# Substitutions in a minibinder against Streptomyces chorismate mutase

Target, Streptomyces chorismate mutase: MSERPASAHRAAAGEDPARHGARLHELDGDIIRLIQRRVREDRLLQDARRAAGAARTDLAGENAVLRRYQETLGPAGAQLALLLIGLTRHRDQAPGGRQEQPSHEP

Starting minibinder, 76 residues: GPTEEEALENLRNILEFLELVKDVDGAYELAKEVYEWAKEDLEILKEAGDPRYDYLKRRITETFRRIERRHERRNR

A model of the two together, with the target as the first chain:
């Protein structure tokens, strides 16, 4: 990869990189807080489903999230949604992890 | 265990998931787990003689193989 030369770019109205950078920094803070809130709510949802006797991941619910993000943001949206789902589902990769279902049935 | 109708619904959700992520980088590990879930539900359809068994097995397998090939290309 070739190195890019440093460029002396004149600042103009609507082209101030430092101002845009500061606004992006603030937006990223908001996004991170919303993601943390989403993780917390998703865990509460999964706990409620488990208490109600749900046996597996709510794949129908996950499909709805994937579909919504893809429709709004395109293919990158589906990738983002998958990462968000993954933040909640932190999976144990240890060998011998077996899942036994609760005995109660709806 | 799941009823035939529950297994059918599970398999439809599995296929939709795989279709939604078939062109998404990094989906392989989760898709592999979801693909493995289909085994029990497919067996229920097969034992019941459900006419949708062949179609669902084929579509789920094909979609997962696409994800698998995408994963292999990215990792050499």
């Amino acid at each position: 990869m070739s190195e890019r030369p440093a460029s002396a770019h004149r600042a103009a109205a609507g082209e101030d990189p430092a101002r845009h950078g500061a606004r992006l920094h603030e937006l990223d803070g908001d996004i991170i807080r919303l993601i943390q809130r989403r993780v917390r709510e998703d865990r509460l949802l999964q706990d409620a489903r488990r208490a109600a006797g749900a046996a597996r991941t709510d794949l129908a619910g996950e499909n709805a999230v994937l579909r919504r993000y893809q429709e709004t943001l395109g293919p990158a949206g589906a990738q983002l949604a998958l990462l968000l789902i993954g933040l909640t589902r932190h999976r144990d990769q240890a060998p011998g992890g077996r899942q036994e279902q609760p005995s109660h049935e709806p | 265990g799941p009823t035939e109708e529950e297994a059918l619904e599970n398999l439809r959700n599995i296929l939709e998931f795989l279709e939604l992520v078939k062109d998404v980088d990094g989906a392989y590990e989760l898709a592999k787990e979801v693909y493995e879930w289909a085994k029990e539900d497919l067996e229920i359809l097969k034992e019941a003689g459900d006419p949708r068994y062949d179609y669902l097995k084929r579509r789920i397998t094909e979609t997962f193989r696409r994800i698998e090939r995408r994963h292999e290309r990215r990792n050499r």

The site is mostly helical, running from target Arg56 to about His90. Leu59, Leu66 and Leu82 offer nonpolar surface, Asn63 and Gln79 offer hydrogen bonds, and Arg56, Arg67 and Arg89 carry positive charge. The binder meets it with helices 1 and 2 and their connecting loop.

All structures and binding outcomes here are computational estimates, and none has been measured. Each step alters the incumbent, the best design so far. Substituted residues are always the binder's.

## Step 1: Leu20Ala + Glu33Leu

Leu20, in helix 1, lies against target Asn63, Leu66 and Arg67; Glu33, in helix 2, has no persistent partner. The prediction flags a large affinity loss, and the incumbent stays. Ala20 reaches only target Leu66, and Leu33 grazes target Gln93. Reduced packing at position 20 is the likelier cause.

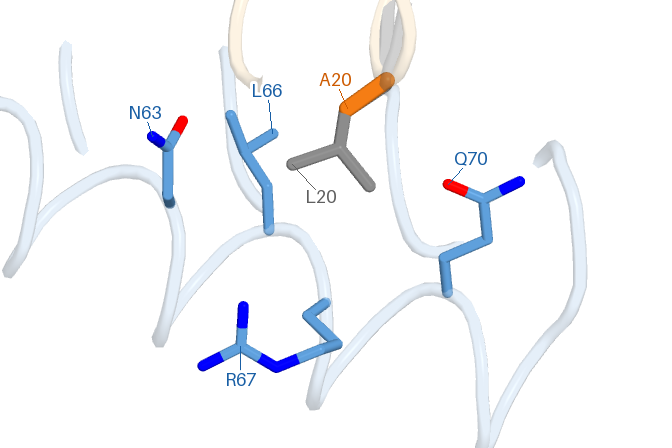
Leu20Ala near target Asn63, Leu66, Arg67 and Gln70, with the old side chain gray, the new one orange and target residues blue. Only one of the repeated predictions is pictured each time, with dashes for its possible hydrogen bonds; the text counts only contacts that most of the models share.

## Step 2: Ile14Glu + Glu33Leu

Ile14, in helix 1, rests on target Leu59, and the unengaged Glu33 again becomes leucine. Predicted binding stays about level, and neither substitution is kept. Glu14 still contacts target Leu59, perhaps through its methylene groups, while Leu33 finds no partner. This tolerance of Leu33 further implicates Leu20Ala in step 1.

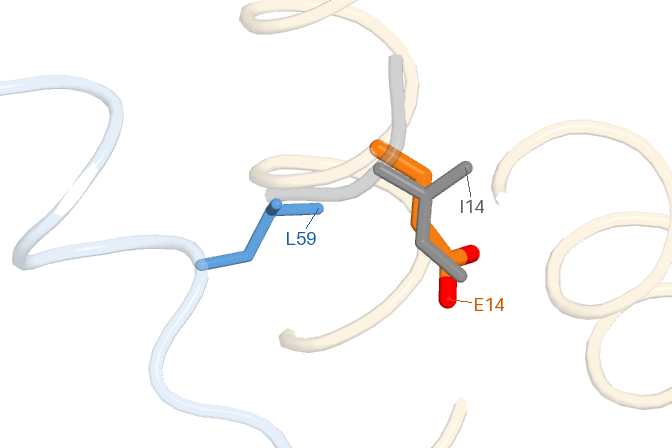
Ile14Glu beside target Leu59.

## Step 3: Glu16Asn + Asp25Glu

Glu16, in helix 1, hydrogen-bonds to target Asn63 and forms a salt bridge with target Arg67. Asp25, in the loop, has a backbone hydrogen bond with target Gln79. The pair is a predicted setback for binding and is dropped. Both new residues merely brush these partners. Shorter and uncharged, asparagine cannot sustain the salt bridge, which may explain part of the loss.

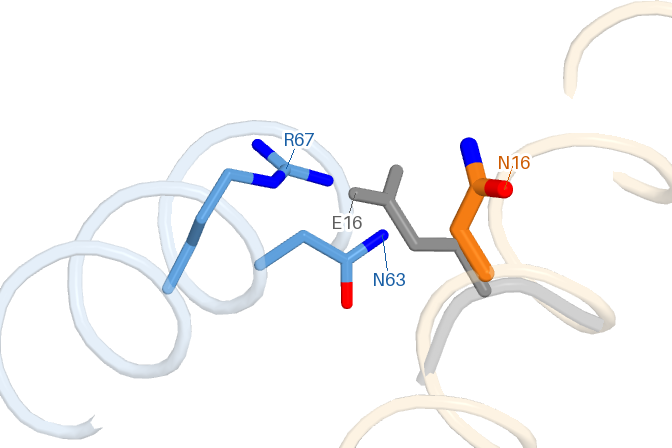
Glu16Asn with target Asn63 and Arg67.

## Step 4: Glu16Ile + Glu33Ser

Glu16 again gives up its place between target Asn63 and Arg67, and the unengaged Glu33 is shortened. The combination appears unfavorable to modelled binding and is discarded. Ile16 touches target Asn63 but supplies neither hydrogen bond nor salt bridge; Ser33 skims target Arg89. Nonpolar contact seems a poor replacement for the carboxylate at position 16.

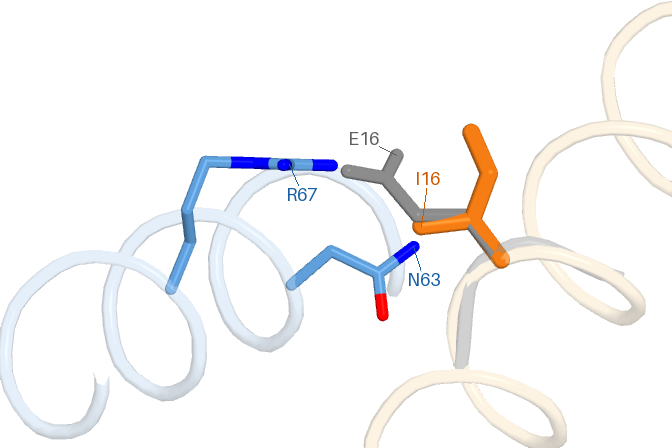
Glu16Ile with target Asn63 and Arg67.

## Step 5: Pro2Ile + Asn13Leu

Pro2, near the N terminus, is clear of the target. Asn13, in helix 1, contacts target Leu59 and Ala60 and has a backbone hydrogen bond with target Asn63. The variant is expected to bind more tightly and becomes the incumbent. Leu13 keeps the same partners and Ile2 has none, while binder Phe17 loses its backbone hydrogen bond with target Asn63. Leucine plausibly suits the nonpolar patch better than an amide, although its effect is not isolated.

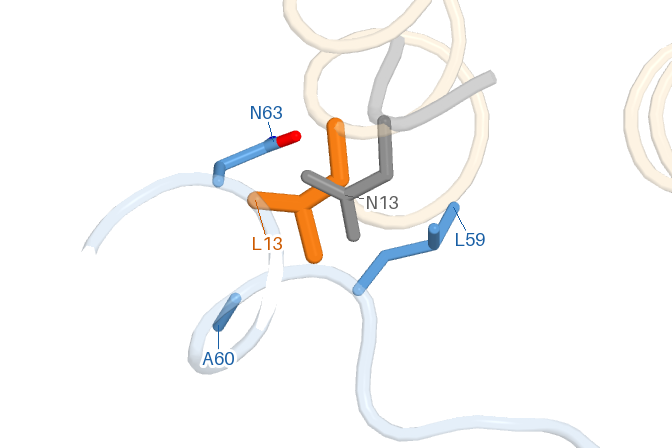
Asn13Leu with target Leu59, Ala60 and Asn63.

## Step 6: Glu62Arg + Arg65Glu

These binder residues sit in helix 3 without lasting target contacts. The prediction suggests essentially no effect on affinity, so the incumbent stands. Neither replacement engages the target, consistent with a charge swap away from the interface.

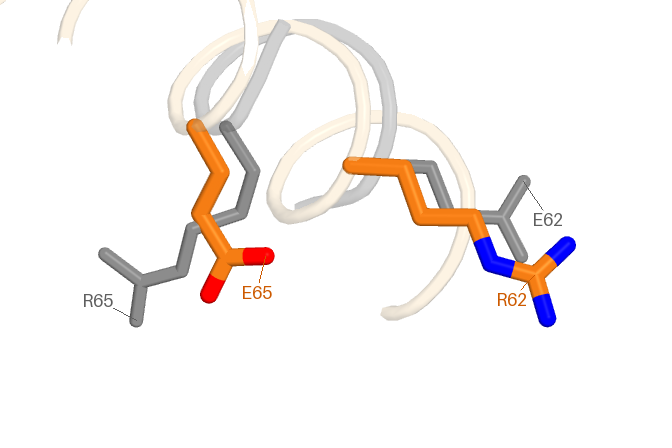
Glu62Arg + Arg65Glu, with no target residue near enough to draw.

## Step 7: Leu20Glu + Asp41Tyr

Leu20 nestles against target Asn63, Leu66 and Arg67, while Asp41, in helix 2, pairs with target Arg56. Predicted binding drops sharply, and the variant is rejected. The complex cannot be modelled reliably, so new contacts are unknown. Placing a charge beside target Leu66 and removing a salt bridge could each be costly.

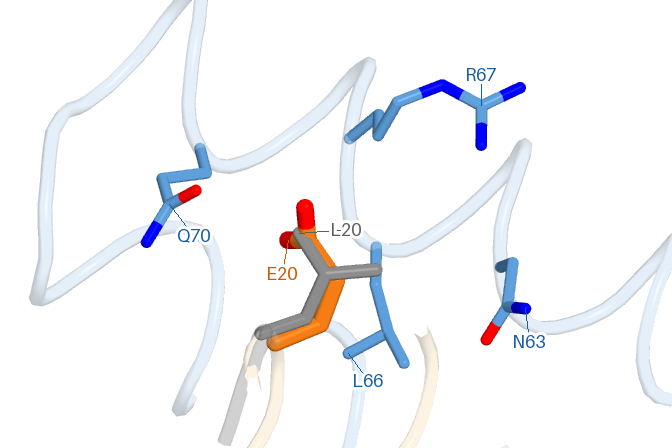
Leu20Glu, with the variant overlaid on the earlier design's pose, near target Asn63, Leu66, Arg67 and Gln70.

## Step 8: Leu13Ala + Asp25Asn

Leu13 covers target Leu59 and Ala60; Asp25 now only brushes target Gln79 and Leu82. The substitutions are a computed setback for binding and are not retained. Ala13 loses target Ala60, and Asn25 grazes only target Gln79. Binder Trp37 also loses target Leu59, although Phe17 regains its backbone hydrogen bond. Alanine is probably too small to cover this patch.

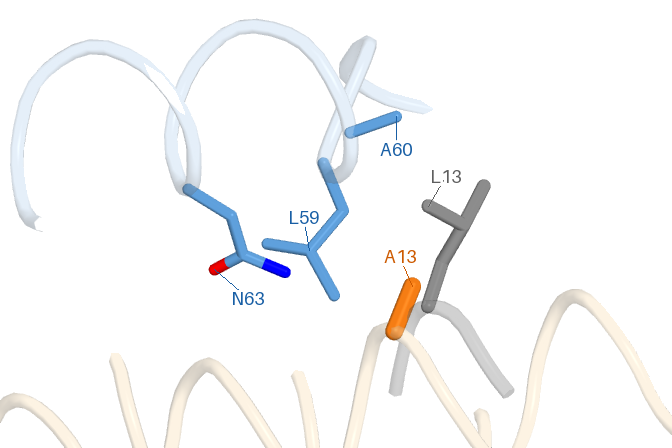
Leu13Ala with target Leu59, Ala60 and Asn63.

## Step 9: Glu16Asp + Glu40Leu

Glu16 engages target Asn63 and Arg67, and Glu40, in helix 2, forms a salt bridge with target Arg56. The pair appears strongly unfavorable to predicted binding and is set aside. No trustworthy binding geometry emerges. Aspartate keeps the charge but may lack the reach, and leucine cannot pair with arginine; their shares of the loss cannot be separated.

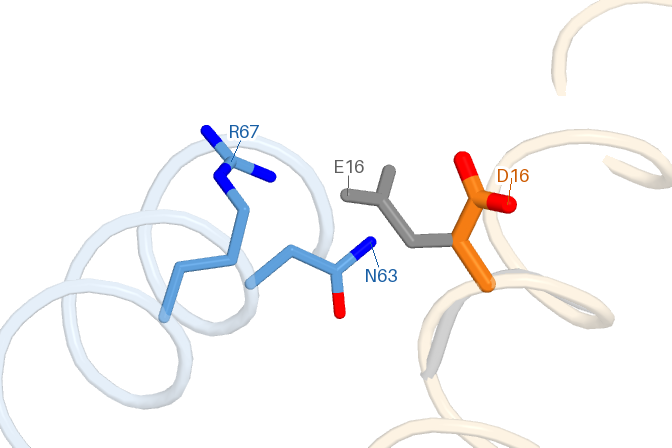
Glu16Asp, with the variant overlaid on the earlier design's pose, near target Asn63 and Arg67.

## Step 10: Asp25Glu + Glu40Thr

Asp25 lightly contacts target Gln79 and Leu82, and Glu40 pairs with target Arg56. The variant is expected to bind less tightly, leaving the incumbent in place. Glu25 grazes target Gln79, Thr40 has no partner, and binder Trp37 loses target Leu59. The missing salt bridge is a plausible cause, though Asp25Glu also figured in the loss at step 3.

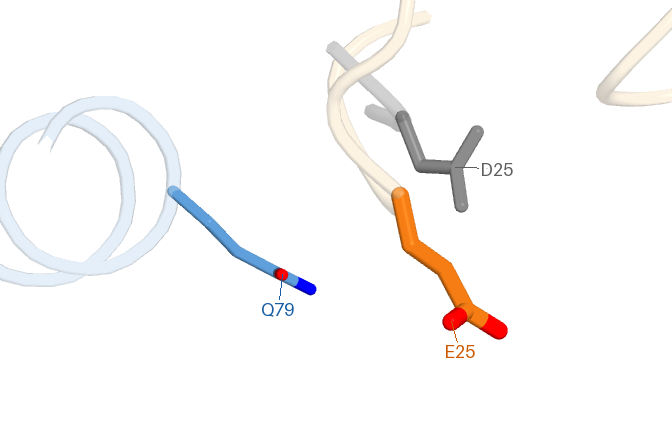
Asp25Glu beside target Gln79.

## Step 11: Glu4Arg + Leu30Phe

Glu4, early in helix 1, has no target partner; Leu30, in helix 2, leans on target Arg89. The prediction flags an affinity gain, and both substitutions are carried forward. Arg4 remains unengaged, whereas Phe30 spans target Leu82, Gly86 and Arg89. The ring probably fills space left open by glycine's lack of a side chain.

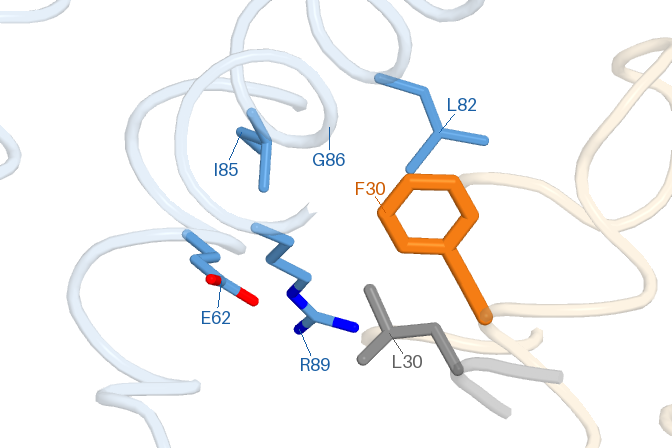
Leu30Phe with target Glu62, Leu82, Ile85, Gly86 and Arg89.

## Step 12: Asn10Tyr + Ile14Leu

In the incumbent's helix 1, Asn10 just reaches target Arg56, and Ile14 only skims target Leu59. Modelled binding stays about level, and the incumbent is retained. Tyr10 contacts target Arg56 and Leu59 and hydrogen-bonds to the target Thr57 backbone; Leu14 settles against target Leu59. However, binder Val34 loses target Leu59, and Trp37 and Glu40 lose target Arg56, so gains and losses may cancel.

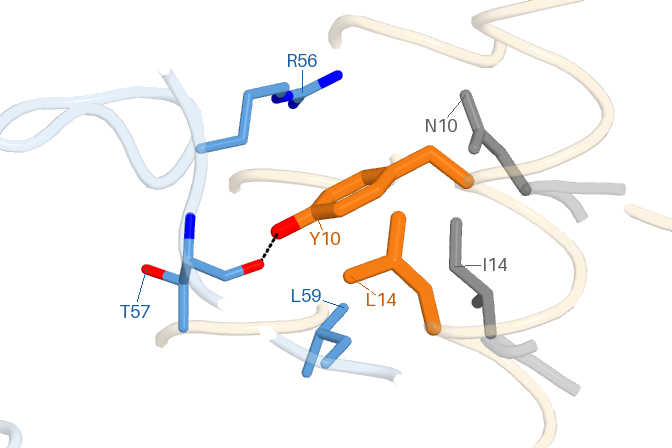
Asn10Tyr + Ile14Leu with target Arg56, Thr57 and Leu59.

## Step 13: Leu13Phe + Ala27Lys

Leu13 sits over target Leu59 and Ala60, and Ala27, in helix 2, grazes target Leu82. The pair is a major predicted setback for binding and is dropped. The binder's placement becomes uncertain. Phenylalanine may be too bulky at position 13, or lysine too long and charged beside target Leu82.

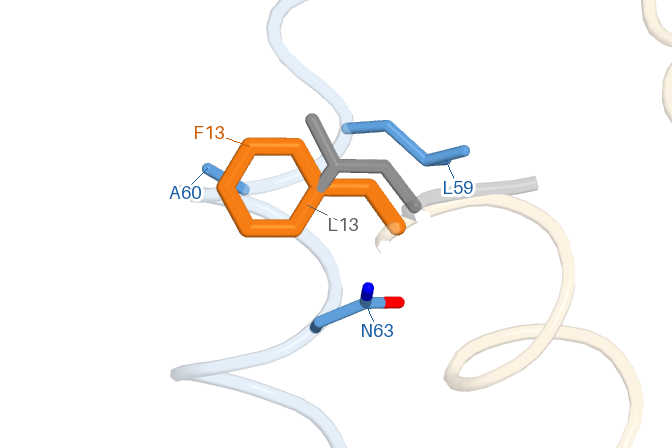
Leu13Phe with target Leu59, Ala60 and Asn63.

## Step 14: Val21Trp + Trp37Gln

Val21, in helix 1, contacts target Leu66 and Leu82; Trp37, in helix 2, lies against target Arg56 and Leu59. The combination appears highly unfavorable to computed binding and is rejected. With no dependable model of the complex, the cause is conjecture: tryptophan may crowd the leucines, while glutamine gives up a broad aromatic surface.

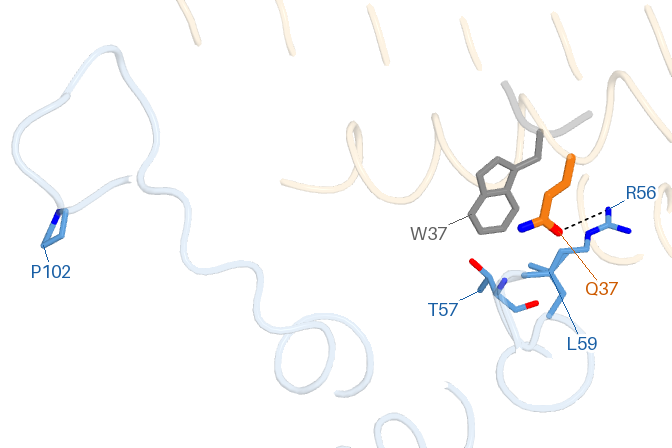
Trp37Gln with target Arg56, Thr57, Leu59 and Pro102.

## Step 15: Phe17Ser + Phe30Ile

Phe17, in helix 1, bridges target Leu59, Leu66 and Leu82, and Phe30 covers target Leu82, Gly86 and Arg89. The variant is expected to bind far less tightly and is discarded. Ser17 only brushes target Leu59 and Asn63, and Ile30 only brushes target Leu82 and Arg89. Removing both rings probably hollows out the nonpolar center, despite a new contact between binder Val24 and target Leu82.

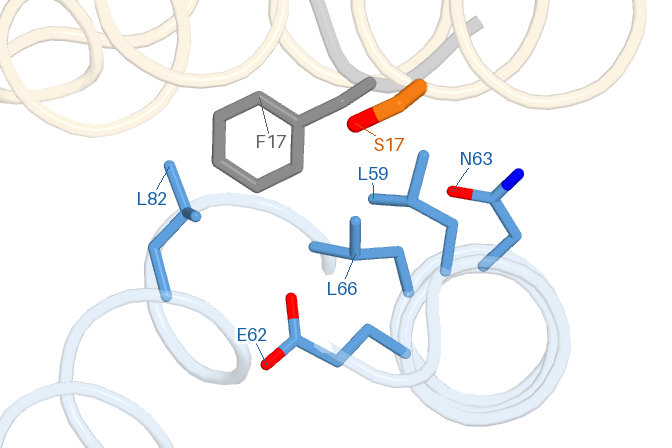
Phe17Ser with target Leu59, Glu62, Asn63, Leu66 and Leu82.

## Step 16: Val34Arg + Arg58Lys

Val34, in helix 2, touches target Leu59; Arg58, in helix 3, has no partner. The prediction flags an affinity gain, making this the incumbent. Lys58 stays unengaged. Arg34 keeps the Leu59 contact and adds a salt bridge with target Glu62, the likely benefit, despite the like charge of nearby target Arg89.

Elsewhere, binder Asn10 gains target Leu59, Phe30 gains target Ile85, and Trp37 gains a backbone hydrogen bond with target Arg56. Binder Phe17 loses target Leu59, and Leu20 loses target Asn63 and Leu66.

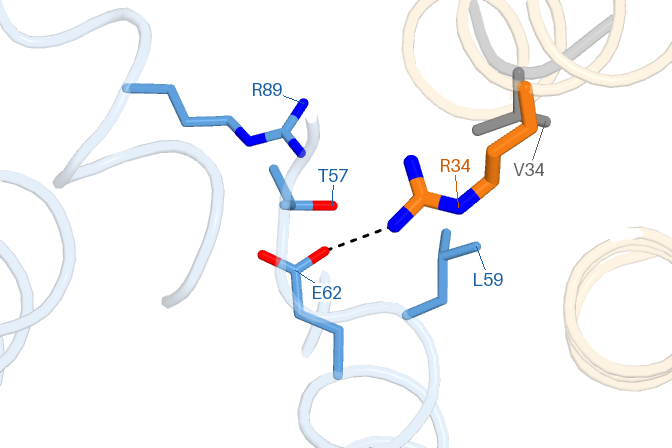
Val34Arg with target Thr57, Leu59, Glu62 and Arg89.

## Step 17: Leu13Asn + Glu33Asp

Leu13 contacts target Leu59 and Ala60, and Glu33 now forms a salt bridge with target Arg89. Predicted binding drops, and the incumbent stays. Asn13 keeps the same partners but is more polar, and Asp33 is apparently too short to reach the arginine. The hydrogen bond from binder Trp37 and the salt bridge from Asp41 to target Arg56 also disappear.

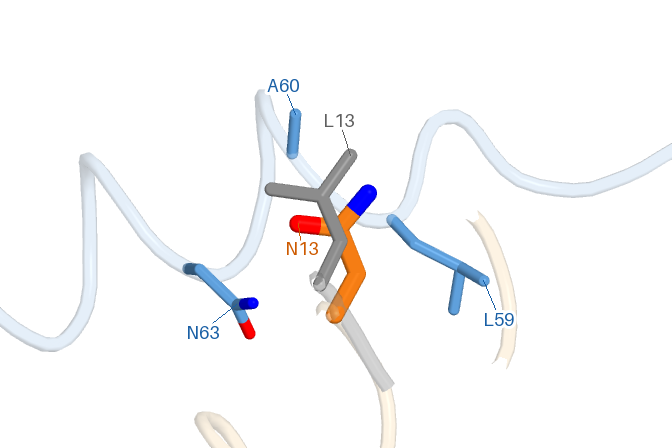
Leu13Asn with target Leu59, Ala60 and Asn63.

## Step 18: Phe17Met + Glu40Asp

Phe17 rests on target Leu66 and Leu82, and Glu40 pairs with target Arg56. The pair is a large modelled setback for binding and is not adopted. Met17 retains only target Leu66, and Asp40 has no partner. Binder Trp37 loses its hydrogen bond with target Arg56, while Val24 gains target Pro75. Keeping hydrophobicity and charge seems insufficient without the original shape and reach.

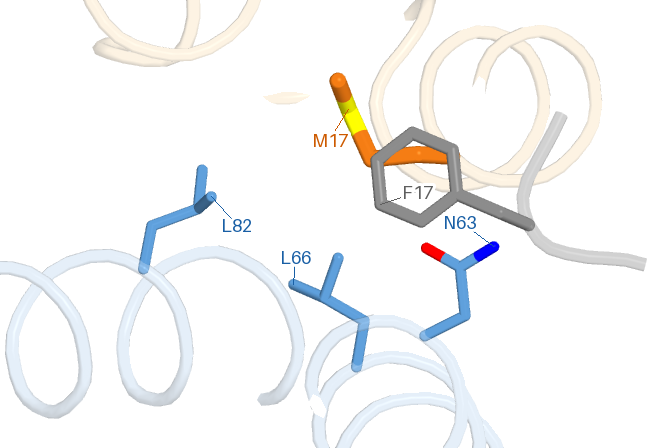
Phe17Met with target Asn63, Leu66 and Leu82.

## Step 19: Leu13Asn + Phe30Tyr

Leu13 lies over target Leu59 and Ala60, and Phe30 over target Leu82, Ile85 and Arg89. The combination appears unfavorable to predicted binding and is dropped. Asn13 again keeps its partners, and binder Leu20 regains target Asn63. Tyr30 contacts target Leu82 and hydrogen-bonds to its backbone, but loses Ile85 and Arg89. The hydroxyl may displace the ring, although the return to Asn13 could account for the loss.

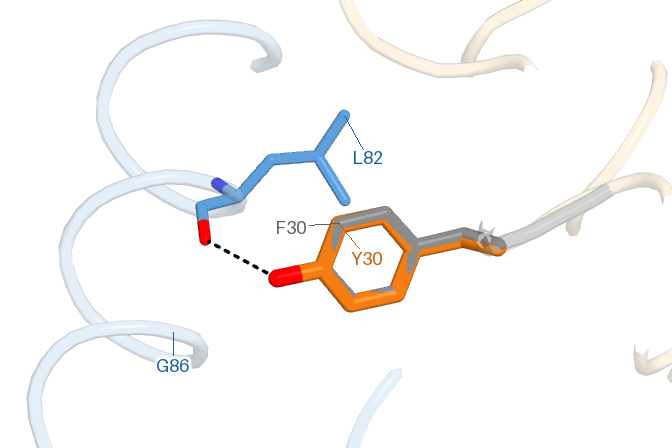
Phe30Tyr, with the old binder overlaid on the new pose, near target Leu82 and Gly86.

## Final design

The best design comes from step 16 and carries Pro2Ile + Glu4Arg + Asn13Leu + Leu30Phe + Val34Arg + Arg58Lys. It is predicted to bind far better than the starting binder, with a confidently modelled interface.

Final sequence: GITREEALENLRLILEFLELVKDVDGAYEFAKERYEWAKEDLEILKEAGDPRYDYLKKRITETFRRIERRHERRNR

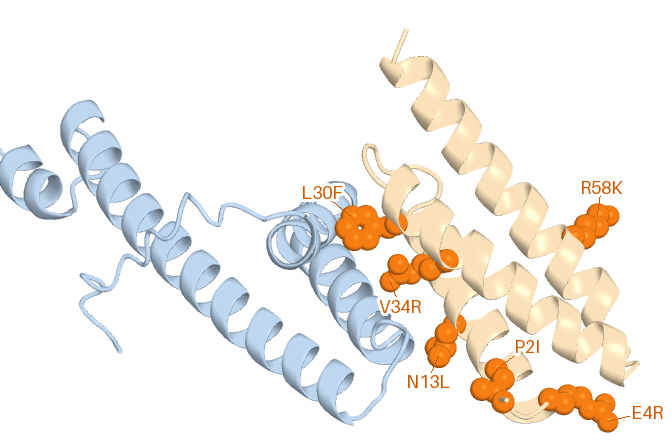
The final complex, with the target pale blue, the binder pale orange and side chains that differ from the start as orange spheres.

## What the predictions favor

Because substitutions came in pairs, individual preferences are inferences. The predictions favor a closely fitted nonpolar center: binder Leu13 over target Leu59 and Ala60, Phe17 and Val21 against target Leu66 and Leu82, and Phe30 across target Leu82, Ile85 and Arg89. Binder Leu20 beside target Arg67 and Trp37 over target Arg56 to Leu59 extend this packing.

Around it, they favor charged side chains long enough to reach their partners: binder Glu16 for target Asn63 and Arg67, Glu33 for target Arg89, Arg34 for target Glu62, and Glu40, alongside Asp41, for target Arg56. Binder positions 10 and 14 appear more tolerant, as do 62 and 65.

The changes to avoid are those recurring in variants with weaker predicted binding: shrinking or charging Leu20, replacing Phe17, shortening or neutralizing Glu16 and Glu40, and altering Asp25. Smaller, polar or aromatic replacements for Leu13 are also disfavored, as are isoleucine and tyrosine at position 30. Extra bulk at positions 21 and 27 warrants caution, and a new contact seems to offer little when existing ones are lost in exchange.